# Interface substitutions in a nanobody against a DUF4144 family protein

The starting design was a 118-residue nanobody modelled against a DUF4144 family protein from Photobacterium sanguinicancri. Its CDR1 and CDR2 loops sat beside a target helix, while CDR3 reached across neighbouring strands and loops.

Target sequence: MVSWPAILKLEGDSELTYFASQAQWNDSDDVHQAIYSDEDMLIDVTGKIFKLLEQPTQASLSMPEPVPSSSTIQLRSDNTSLYLDQICDLIKLHQSCIGDCCIAKISFPSIKHAIQSLAPAK

Starting nanobody: EVQLQASGGGLVQPGGSLRLSCAASGITSPFNSMSWYRQAPGKQREVVATILLSGSLVYQDSVEGRFTISRDMAKNTVYLQMNSLKPEDTAVYFCNAILIDVSLRVYWGQGTQVTVSS

Predicted structure:
Amino acid sequence: MVSWPAILKLEGDSELTYFASQAQWNDSDDVHQAIYSDEDMLIDVTGKIFKLLEQPTQASLSMPEPVPSSSTIQLRSDNTSLYLDQICDLIKLHQSCIGDCCIAKISFPSIKHAIQSLAPAK
Amino acid sequence: EVQLQASGGGLVQPGGSLRLSCAASGITSPFNSMSWYRQAPGKQREVVATILLSGSLVYQDSVEGRFTISRDMAKNTVYLQMNSLKPEDTAVYFCNAILIDVSLRVYWGQGTQVTVSS
């Protein structure tokens, strides 16, 4: 099970996307309509990596466009994890992508703090 | 194409030692980490030891002081020296490597069996 908050990392894209909760994940239409590769991953607050698997139900295969998706993207872990240093590496790439200059200042006391730094400002 | 080849498993008595090796090929830059995982029958795969690009070492509590991870940068090879082995260390051991560039890439080797029994 995913321990929220979490970040989505897409293949070939340094920008990270923050999700605060399971409900936010479930409600994100863009997430569930996307096509994913084996290098697209969700990383949770404990550093655990989840693969994104497309697993539509048989009913949804023949339904019109407004299918209420109960679970079109499945998250599966093989218990592979990142450590704080690696999470910081991802955040450095993200900050460079969005034009922030102070890459040498990326340091956090925990994975939770690092992931929370990506939360949208209020 | 990156490939990881793990070896060095075997059968030993409690208190014995083994050394696992994991050689990487097809890589043009250093991994951000290389790790050993293990999986006992009916259990989830768990991390045992990790060496980070910085040289920092991380160990599972139950193996700290008994197991030592090390790396040969020139050969892209990681080792796990396992001393004072216990029956609870019995598992299939897997080599893992993580590369972070524009993409996050995770690589796994084939497992090597370690059996500790009297």
């Amino acid at each position: 099970m995913v321990s929220w908050p979490a970040i989505l990392k897409l293949e070939g894209d340094s920008e990270l996307t923050y999700f605060a909760s399971q409900a936010q994940w479930n409600d994100s239409d863009d997430v569930h309509q996307a096509i994913y590769s084996d290098e697209d991953m969700l990383i949770d607050v404990t550093g655990k990596i989840f693969k994104l698997l497309e697993q539509p139900t048989q009913a949804s295969l023949s339904m019109p466009e407004p299918v209420p998706s109960s679970s079109t993207i499945q998250l599966r872990s093989d218990n592979t994890s990142l450590y704080l240093d690696q999470i910081c590496d991802l955040i450095k790439l993200h900050q460079s992508c969005i034009g922030d200059c102070c890459i040498a200042k990326i340091s956090f006391p925990s994975i939770k703090h690092a992931i929370q730094s990506l939360a949208p400002a209020k | 194409e990156v490939q990881l080849q793990a070896s060095g498993g075997g059968l030993v008595q409690p208190g014995g030692s083994l050394r696992l090796s994991c050689a990487a090929s097809g890589i043009t830059s250093p991994f951000n980490s290389m790790s050993w995982y293990r999986q006992a029958p009916g259990k989830q795969r768990e991390v045992v030891a990790t060496i980070l690009l910085s040289g920092s070492l991380v160990y599972q509590d139950s193996v700290e002081g008994r197991f030592t991870i090390s790396r040969d940068m020139a050969k892209n090879t990681v080792y796990l020296q396992m001393n004072s082995l216990k029956p609870e260390d019995t598992a299939v051991y897997f080599c893992n490597a993580i590369l972070i560039d524009v993409s996050l890439r995770v690589y796994w080797g084939q497992g090597t069996q370690v059996t500790v029994s009297s």

Residues are numbered sequentially along each chain, without an antibody numbering scheme. In CDR1, N32 and S33 hydrogen-bonded to target D89 and Q86, respectively. In CDR2, T50 and V58 lay against target Y83. CDR3 set I98, I100, L104 and V106 against a largely hydrophobic surface including target M41, L82 and L90, and its R105 formed a salt bridge with target E39.

All structures and outcomes here were computed, so the effects are plausible predictions that no measurement has confirmed.

## Round 1: N32K

The CDR1 substitution N32K made predicted binding far weaker. Asparagine had hydrogen-bonded to target D89, and with lysine the nanobody could not be placed reliably. Although lysine complements aspartate in charge, it may have been too long to fit so close to the helix.

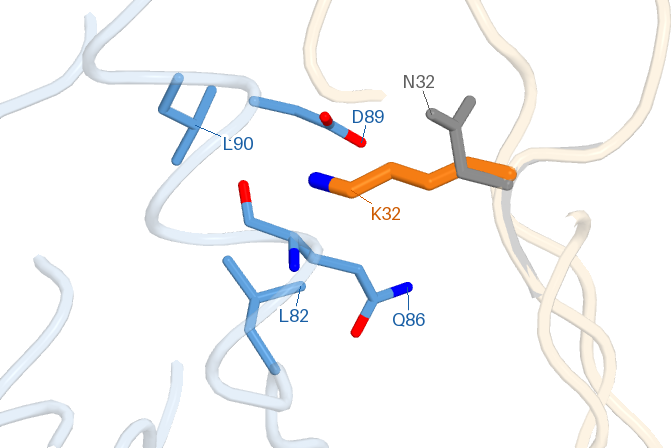
N32K laid onto the earlier pose, with the old side chain gray, the new one orange, and target L82, Q86, D89 and L90 blue. Each close-up shows one of several predicted models, with close polar atoms joined by dashes; the text follows the consensus of the predictions, so the two can differ.

## Round 2: T50A, L52I and D101Q

Together, T50A, L52I and D101Q ranked far worse than the starting design. T50 had packed against and hydrogen-bonded to target Y83, L52 had rested on target D85 and Q86, and D101 had only grazed target L93. No dependable pose emerged. Losing the threonine hydroxyl was a plausible cost, but its effect could not be separated from the others.

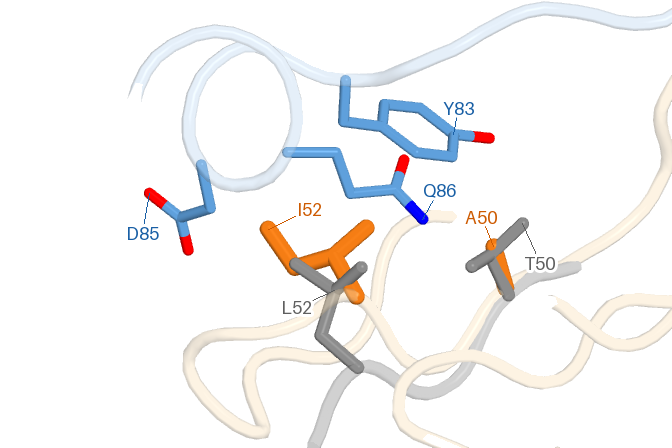
L52I and T50A laid onto the earlier pose, beside target Y83, D85 and Q86.

## Round 3: I98Y

In CDR3, I98Y was predicted to be severely damaging. Isoleucine had made a hydrophobic contact with target L82, whereas the tyrosine variant had no well-defined position on the target. A broad ring with a polar tip probably fitted this space poorly.

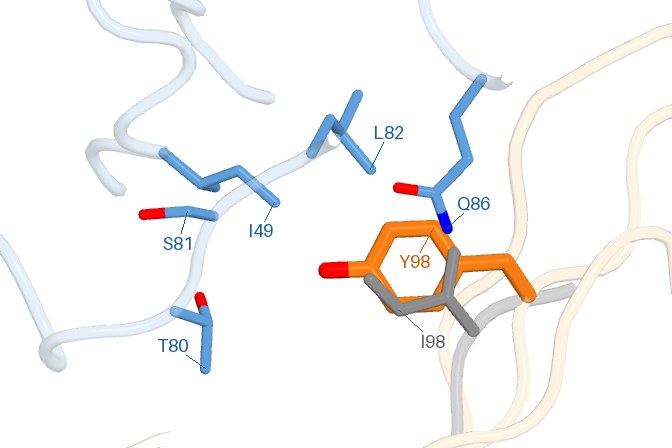
I98Y with target I49, T80, S81, L82 and Q86.

## Round 4: I100Y, D101W and V106Y

Predicted affinity was much lower with the aromatic substitutions I100Y, D101W and V106Y. I100 had lain against target Q86 and L90, and V106 against target M41, while D101 hardly reached the target. The new contacts could not be assigned. Rings can bury more surface, but one or more of these may have lacked room.

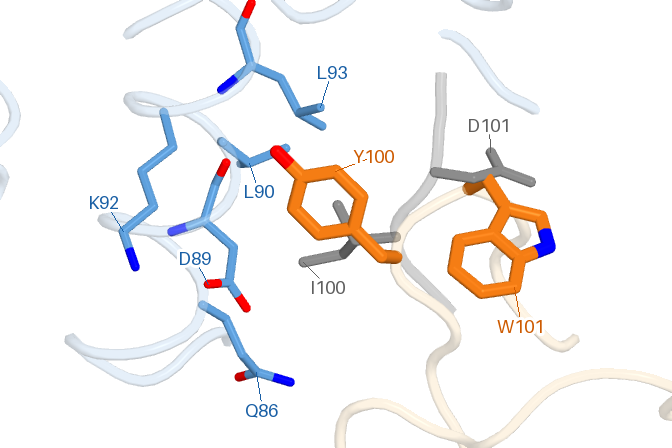
I100Y and D101W overlaid on the earlier pose, near target Q86, D89, L90, K92 and L93.

## Round 5: L104S

L104S ranked far worse than the starting design. Leucine had nestled against target M41 and L82, and the serine variant found no convincing placement. A small polar side chain presumably left these hydrophobic residues poorly covered.

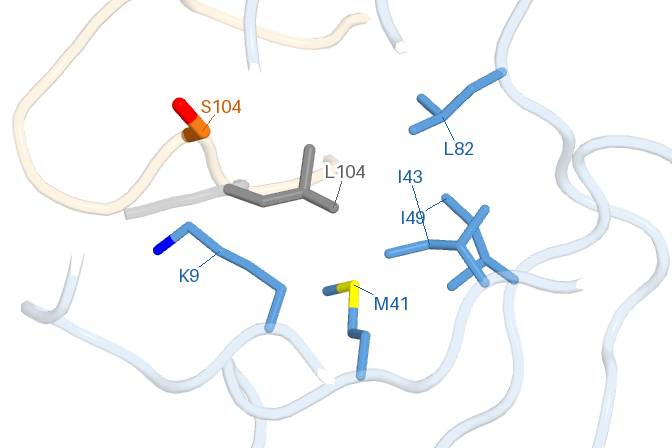
L104S overlaid on the earlier pose, among target K9, M41, I43, I49 and L82.

## Round 6: S33Y, V58K and V102H

Combining S33Y, V58K and V102H gave far weaker predicted binding. S33 had hydrogen-bonded to target Q86, and V58 had touched target Y83. V102 had rested on target G12, its backbone bonded to target K9. Each replacement was larger, so crowding was possible, but the pose was uncertain and no single substitution could be blamed.

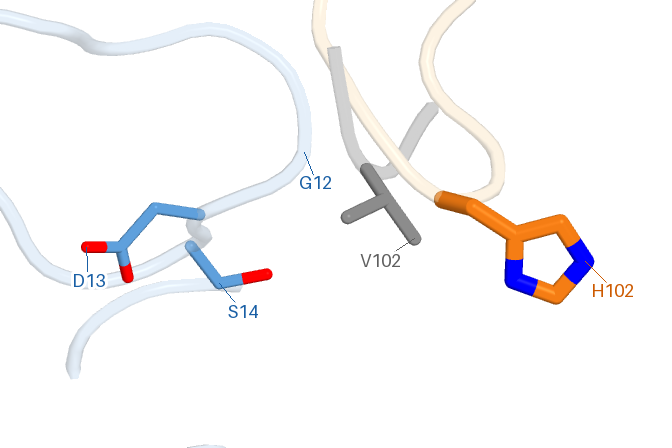
V102H beside target G12, D13 and S14.

## Round 7: S33Q, N96L and R105Y

The set S33Q, N96L and R105Y was predicted to be highly damaging. Beforehand, S33 had bonded to target Q86, N96 had brushed target T80, and R105 had paired with target E39. No trustworthy arrangement replaced these contacts. Tyrosine cannot supply arginine's positive charge, and glutamine reaches farther than serine, so either might have contributed.

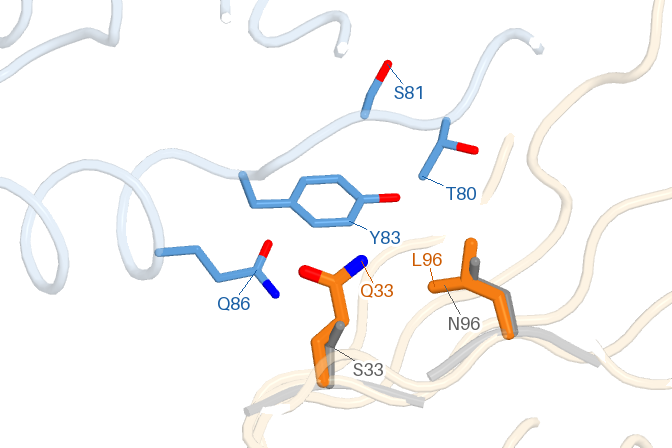
S33Q and N96L laid onto the earlier pose, with target T80, S81, Y83 and Q86.

## Round 8: D101E, S103T and L104I

With D101E, S103T and L104I, the nanobody ranked better than the starting design. E101, like the aspartate, only skimmed target L93. T103 kept serine's contact with target E11 and its hydrogen bond to the backbone of target G12, and also packed against target E39. I104 stayed on target M41 but exchanged target L82 for K9 and L90.

Elsewhere, binder L52, I98 and V102 gained contacts with target Y83, T80 and D13, respectively. Binder Q44 lost its bond to target N79, V106 left target M41, and R105 stopped packing against target E39 while keeping the salt bridge. The beta-branched side chains may have seated CDR3 better, although no substitution was tested alone. All three were carried forward in the best design so far.

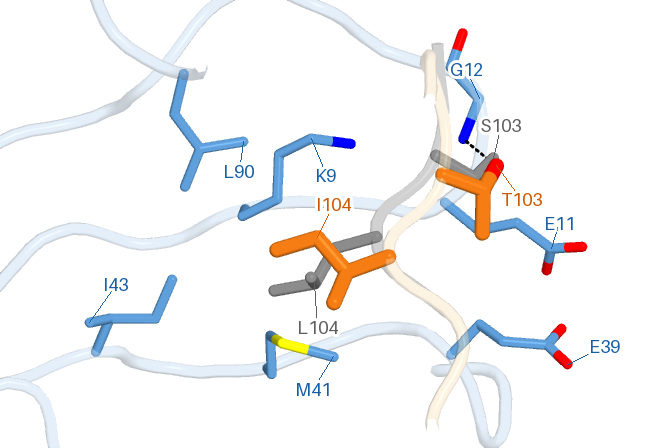
L104I and S103T with target K9, E11, G12, E39, M41, I43 and L90.

## Round 9: L52V, I100N and V102N

L52V, I100N and V102N brought predicted affinity far lower than that of the round 8 design. L52 had contacted target Y83, I100 target Q86 and L90, and V102 target G12 and D13. The variant's placement was unresolved. Shortening one hydrophobic side chain and making the others polar probably eroded packing across the interface.

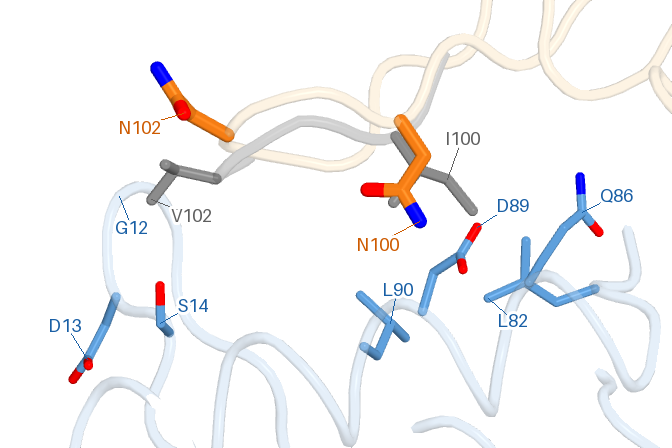
I100N and V102N overlaid on the earlier pose, near target G12, D13, Q86 and L90.

## Round 10: I98M

On its own, I98M ranked far worse. Isoleucine by then lay against both target T80 and L82, and methionine yielded no reliable pose. Since both a flexible hydrophobic chain and the earlier aromatic ring fared badly, this site seemed to depend on isoleucine's compact, branched shape.

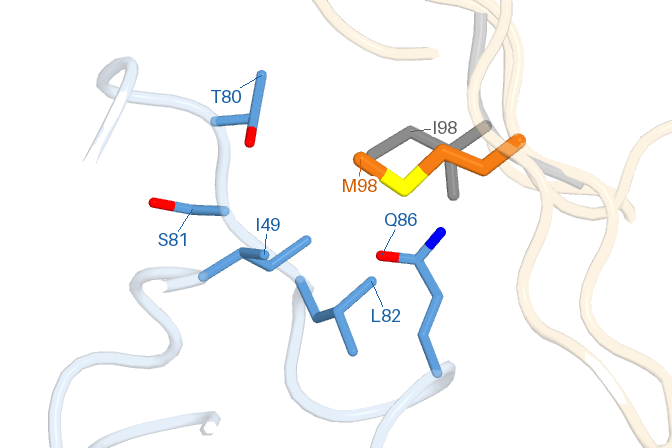
I98M with target I49, T80, S81, L82 and Q86.

## Round 11: N32S

The CDR1 substitution N32S made predicted binding far stronger. In the round 8 design, N32 had only glancing contact with target Q86 and D89, whereas serine hydrogen-bonded to Q86. Binder L52 also gained packing against that glutamine, while I100 lost contact with target L90.

The shorter side chain probably let CDR1 settle against the helix at a good bonding distance, which would also fit the poor result with lysine. N32S was kept in the best design so far.

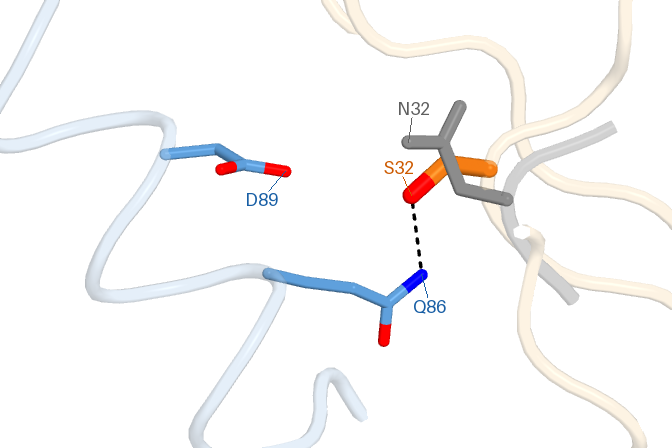
N32S beside target Q86 and D89.

## Round 12: S54N

S54N, in CDR2, ranked worse than the round 11 design. Serine had scarcely reached target D85, and asparagine formed a hydrogen bond to it, but binder V106 lost its contact with target T80. These changes did not clearly explain the result. An added hydrogen bond may bring little when its partners must give up bonds to water.

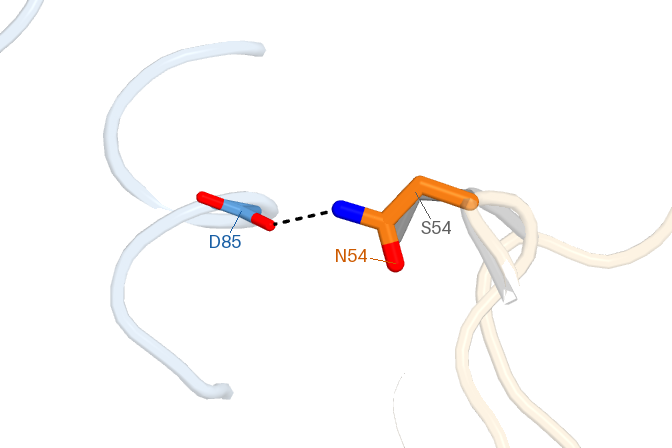
S54N beside target D85.

## Round 13: S33Y

Tested alone, S33Y was predicted to be severely damaging. Serine had hydrogen-bonded to target Q86, and with tyrosine the complex could not be modelled with confidence. Both carry a hydroxyl, but tyrosine holds it beyond a bulky ring, probably too far out for the same bond. It might therefore have contributed to the result in round 6.

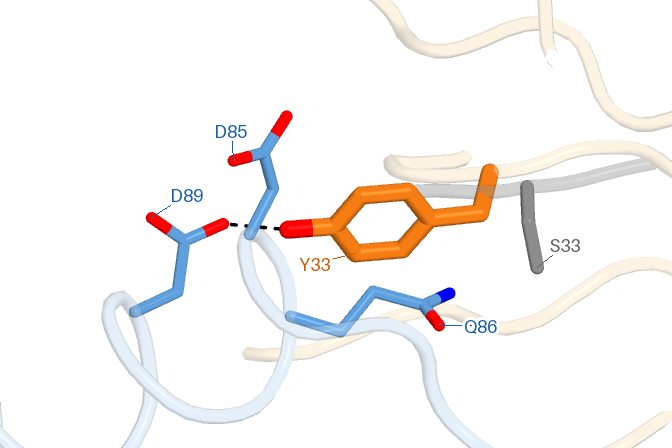
S33Y with target D85, Q86 and D89.

## Round 14: S33T, I100Y and E101Y

Predicted affinity was far lower after S33T, I100Y and E101Y. S33 and I100 had both engaged target Q86, while E101 sat at the fringe near target L93. No credible pose was found. Threonine preserved a hydroxyl, but its methyl group or either new ring might have crowded the helix.

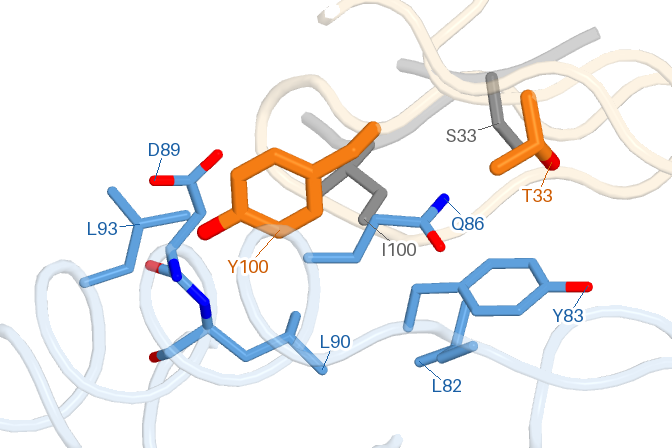
I100Y and S33T with target L82, Y83, Q86, D89, L90 and L93.

## Round 15: L52F, T103S and I104L

L52F, combined with the reversions T103S and I104L, ranked far worse. F52 retained leucine's contacts with target Y83 and Q86. S103 kept the bond to the backbone of target G12 but lacked threonine's packing against target E11 and E39. L104 stayed on target M41 and returned to L82, leaving K9 and L90.

The nanobody also shifted, and its framework R45 lost a backbone hydrogen bond to target N79. The result was consistent with a benefit from T103 and I104, although the larger F52 could also have been responsible.

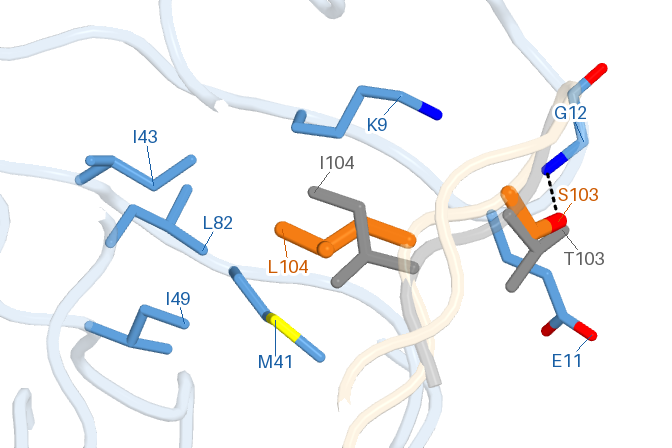
I104L and T103S with target K9, E11, G12, M41 and L82.

## Round 16: S32G, S33V and R105H

With S32G, S33V and R105H, predicted binding was much weaker. Both serines had hydrogen-bonded to target Q86; G32 made no persistent contact, and V33 merely packed against the glutamine. H105 lost arginine's salt bridge to target E39 and found no lasting partner.

Binder I100 and W108 gained contacts with target L90 and T80, respectively, while L52 left target Q86 and V106 left target T80. The new packing apparently could not compensate for the lost polar interactions, whose separate costs remained unknown.

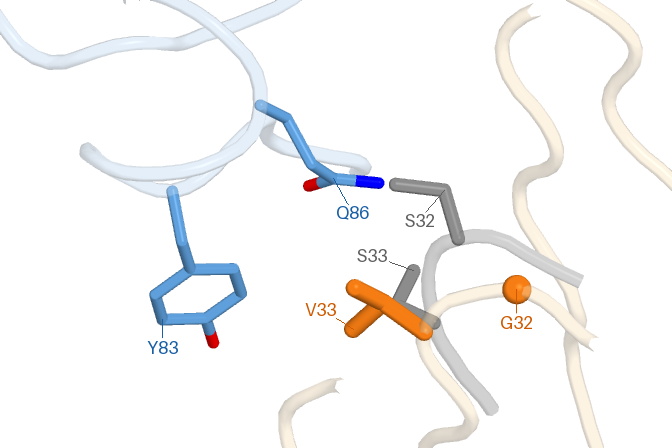
S33V and S32G beside target Y83 and Q86.

## Round 17: V106T

V106T was predicted to be tolerated, ranking about level with the best design so far. Valine had rested on target T80, whereas the similarly shaped but more polar threonine made no consistent contact. Binder W108 gained packing against that residue, and binder S54 bonded to target D85, perhaps offsetting the loss. The substitution was not carried forward.

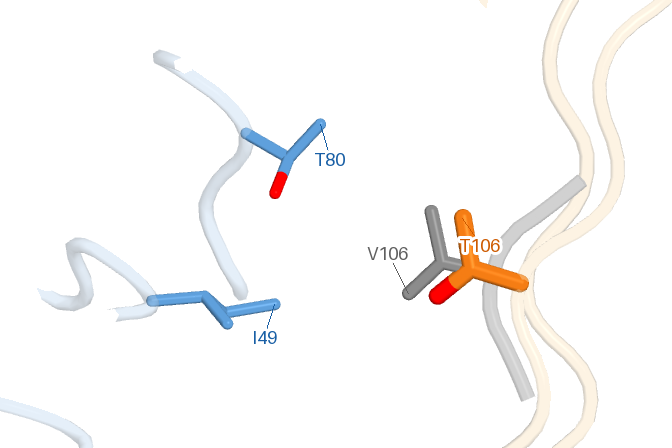
V106T with target I49 and T80.

## The final design: N32S, D101E, S103T and L104I

The round 11 design was the best overall. It ranked far better than the starting nanobody, and its interface was predicted with moderate confidence.

Final nanobody: EVQLQASGGGLVQPGGSLRLSCAASGITSPFSSMSWYRQAPGKQREVVATILLSGSLVYQDSVEGRFTISRDMAKNTVYLQMNSLKPEDTAVYFCNAILIEVTIRVYWGQGTQVTVSS

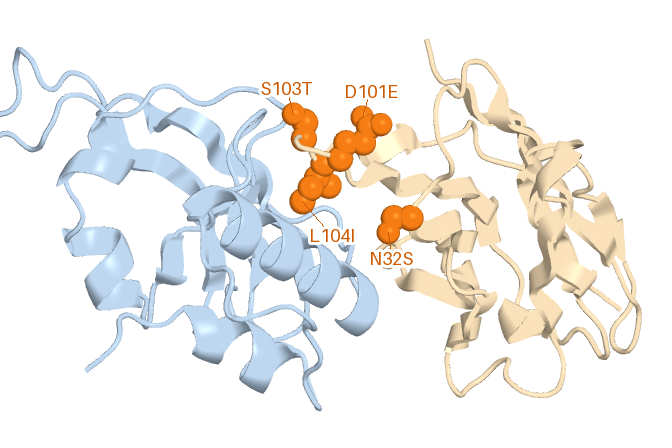
The final complex, with the target pale blue, the nanobody pale orange, and the side chains changed by N32S, D101E, S103T and L104I as orange spheres.

## What this target wants from a binder

The predictions favored small hydrogen-bonding side chains at binder positions 32 and 33, where serines engaged target Q86. Binder L52 and I100 packed around the same glutamine, while T50, L52 and V58 met target Y83. Position 98 favored isoleucine over methionine or tyrosine against target T80 and L82.

Farther along CDR3, the preferred arrangement had V102 against target G12 and D13, T103 against target E11 and E39, a branched hydrophobic residue at 104 on target M41, and R105 paired with target E39. Support for T103 and I104 over serine and leucine came only from combined substitutions, as did the evidence at positions 50, 52, 58, 100, 102 and 105. Position 101 made little contact, and 106 tolerated threonine.

The predictions argued against long or bulky residues at 32 and 33, a small polar residue at 104, and asparagine at 54. Every variant that added an aromatic ring also ranked far worse. Overall, they favored compact polar groups beside the target helix and closely fitted aliphatic side chains over the neighbouring hydrophobic surface.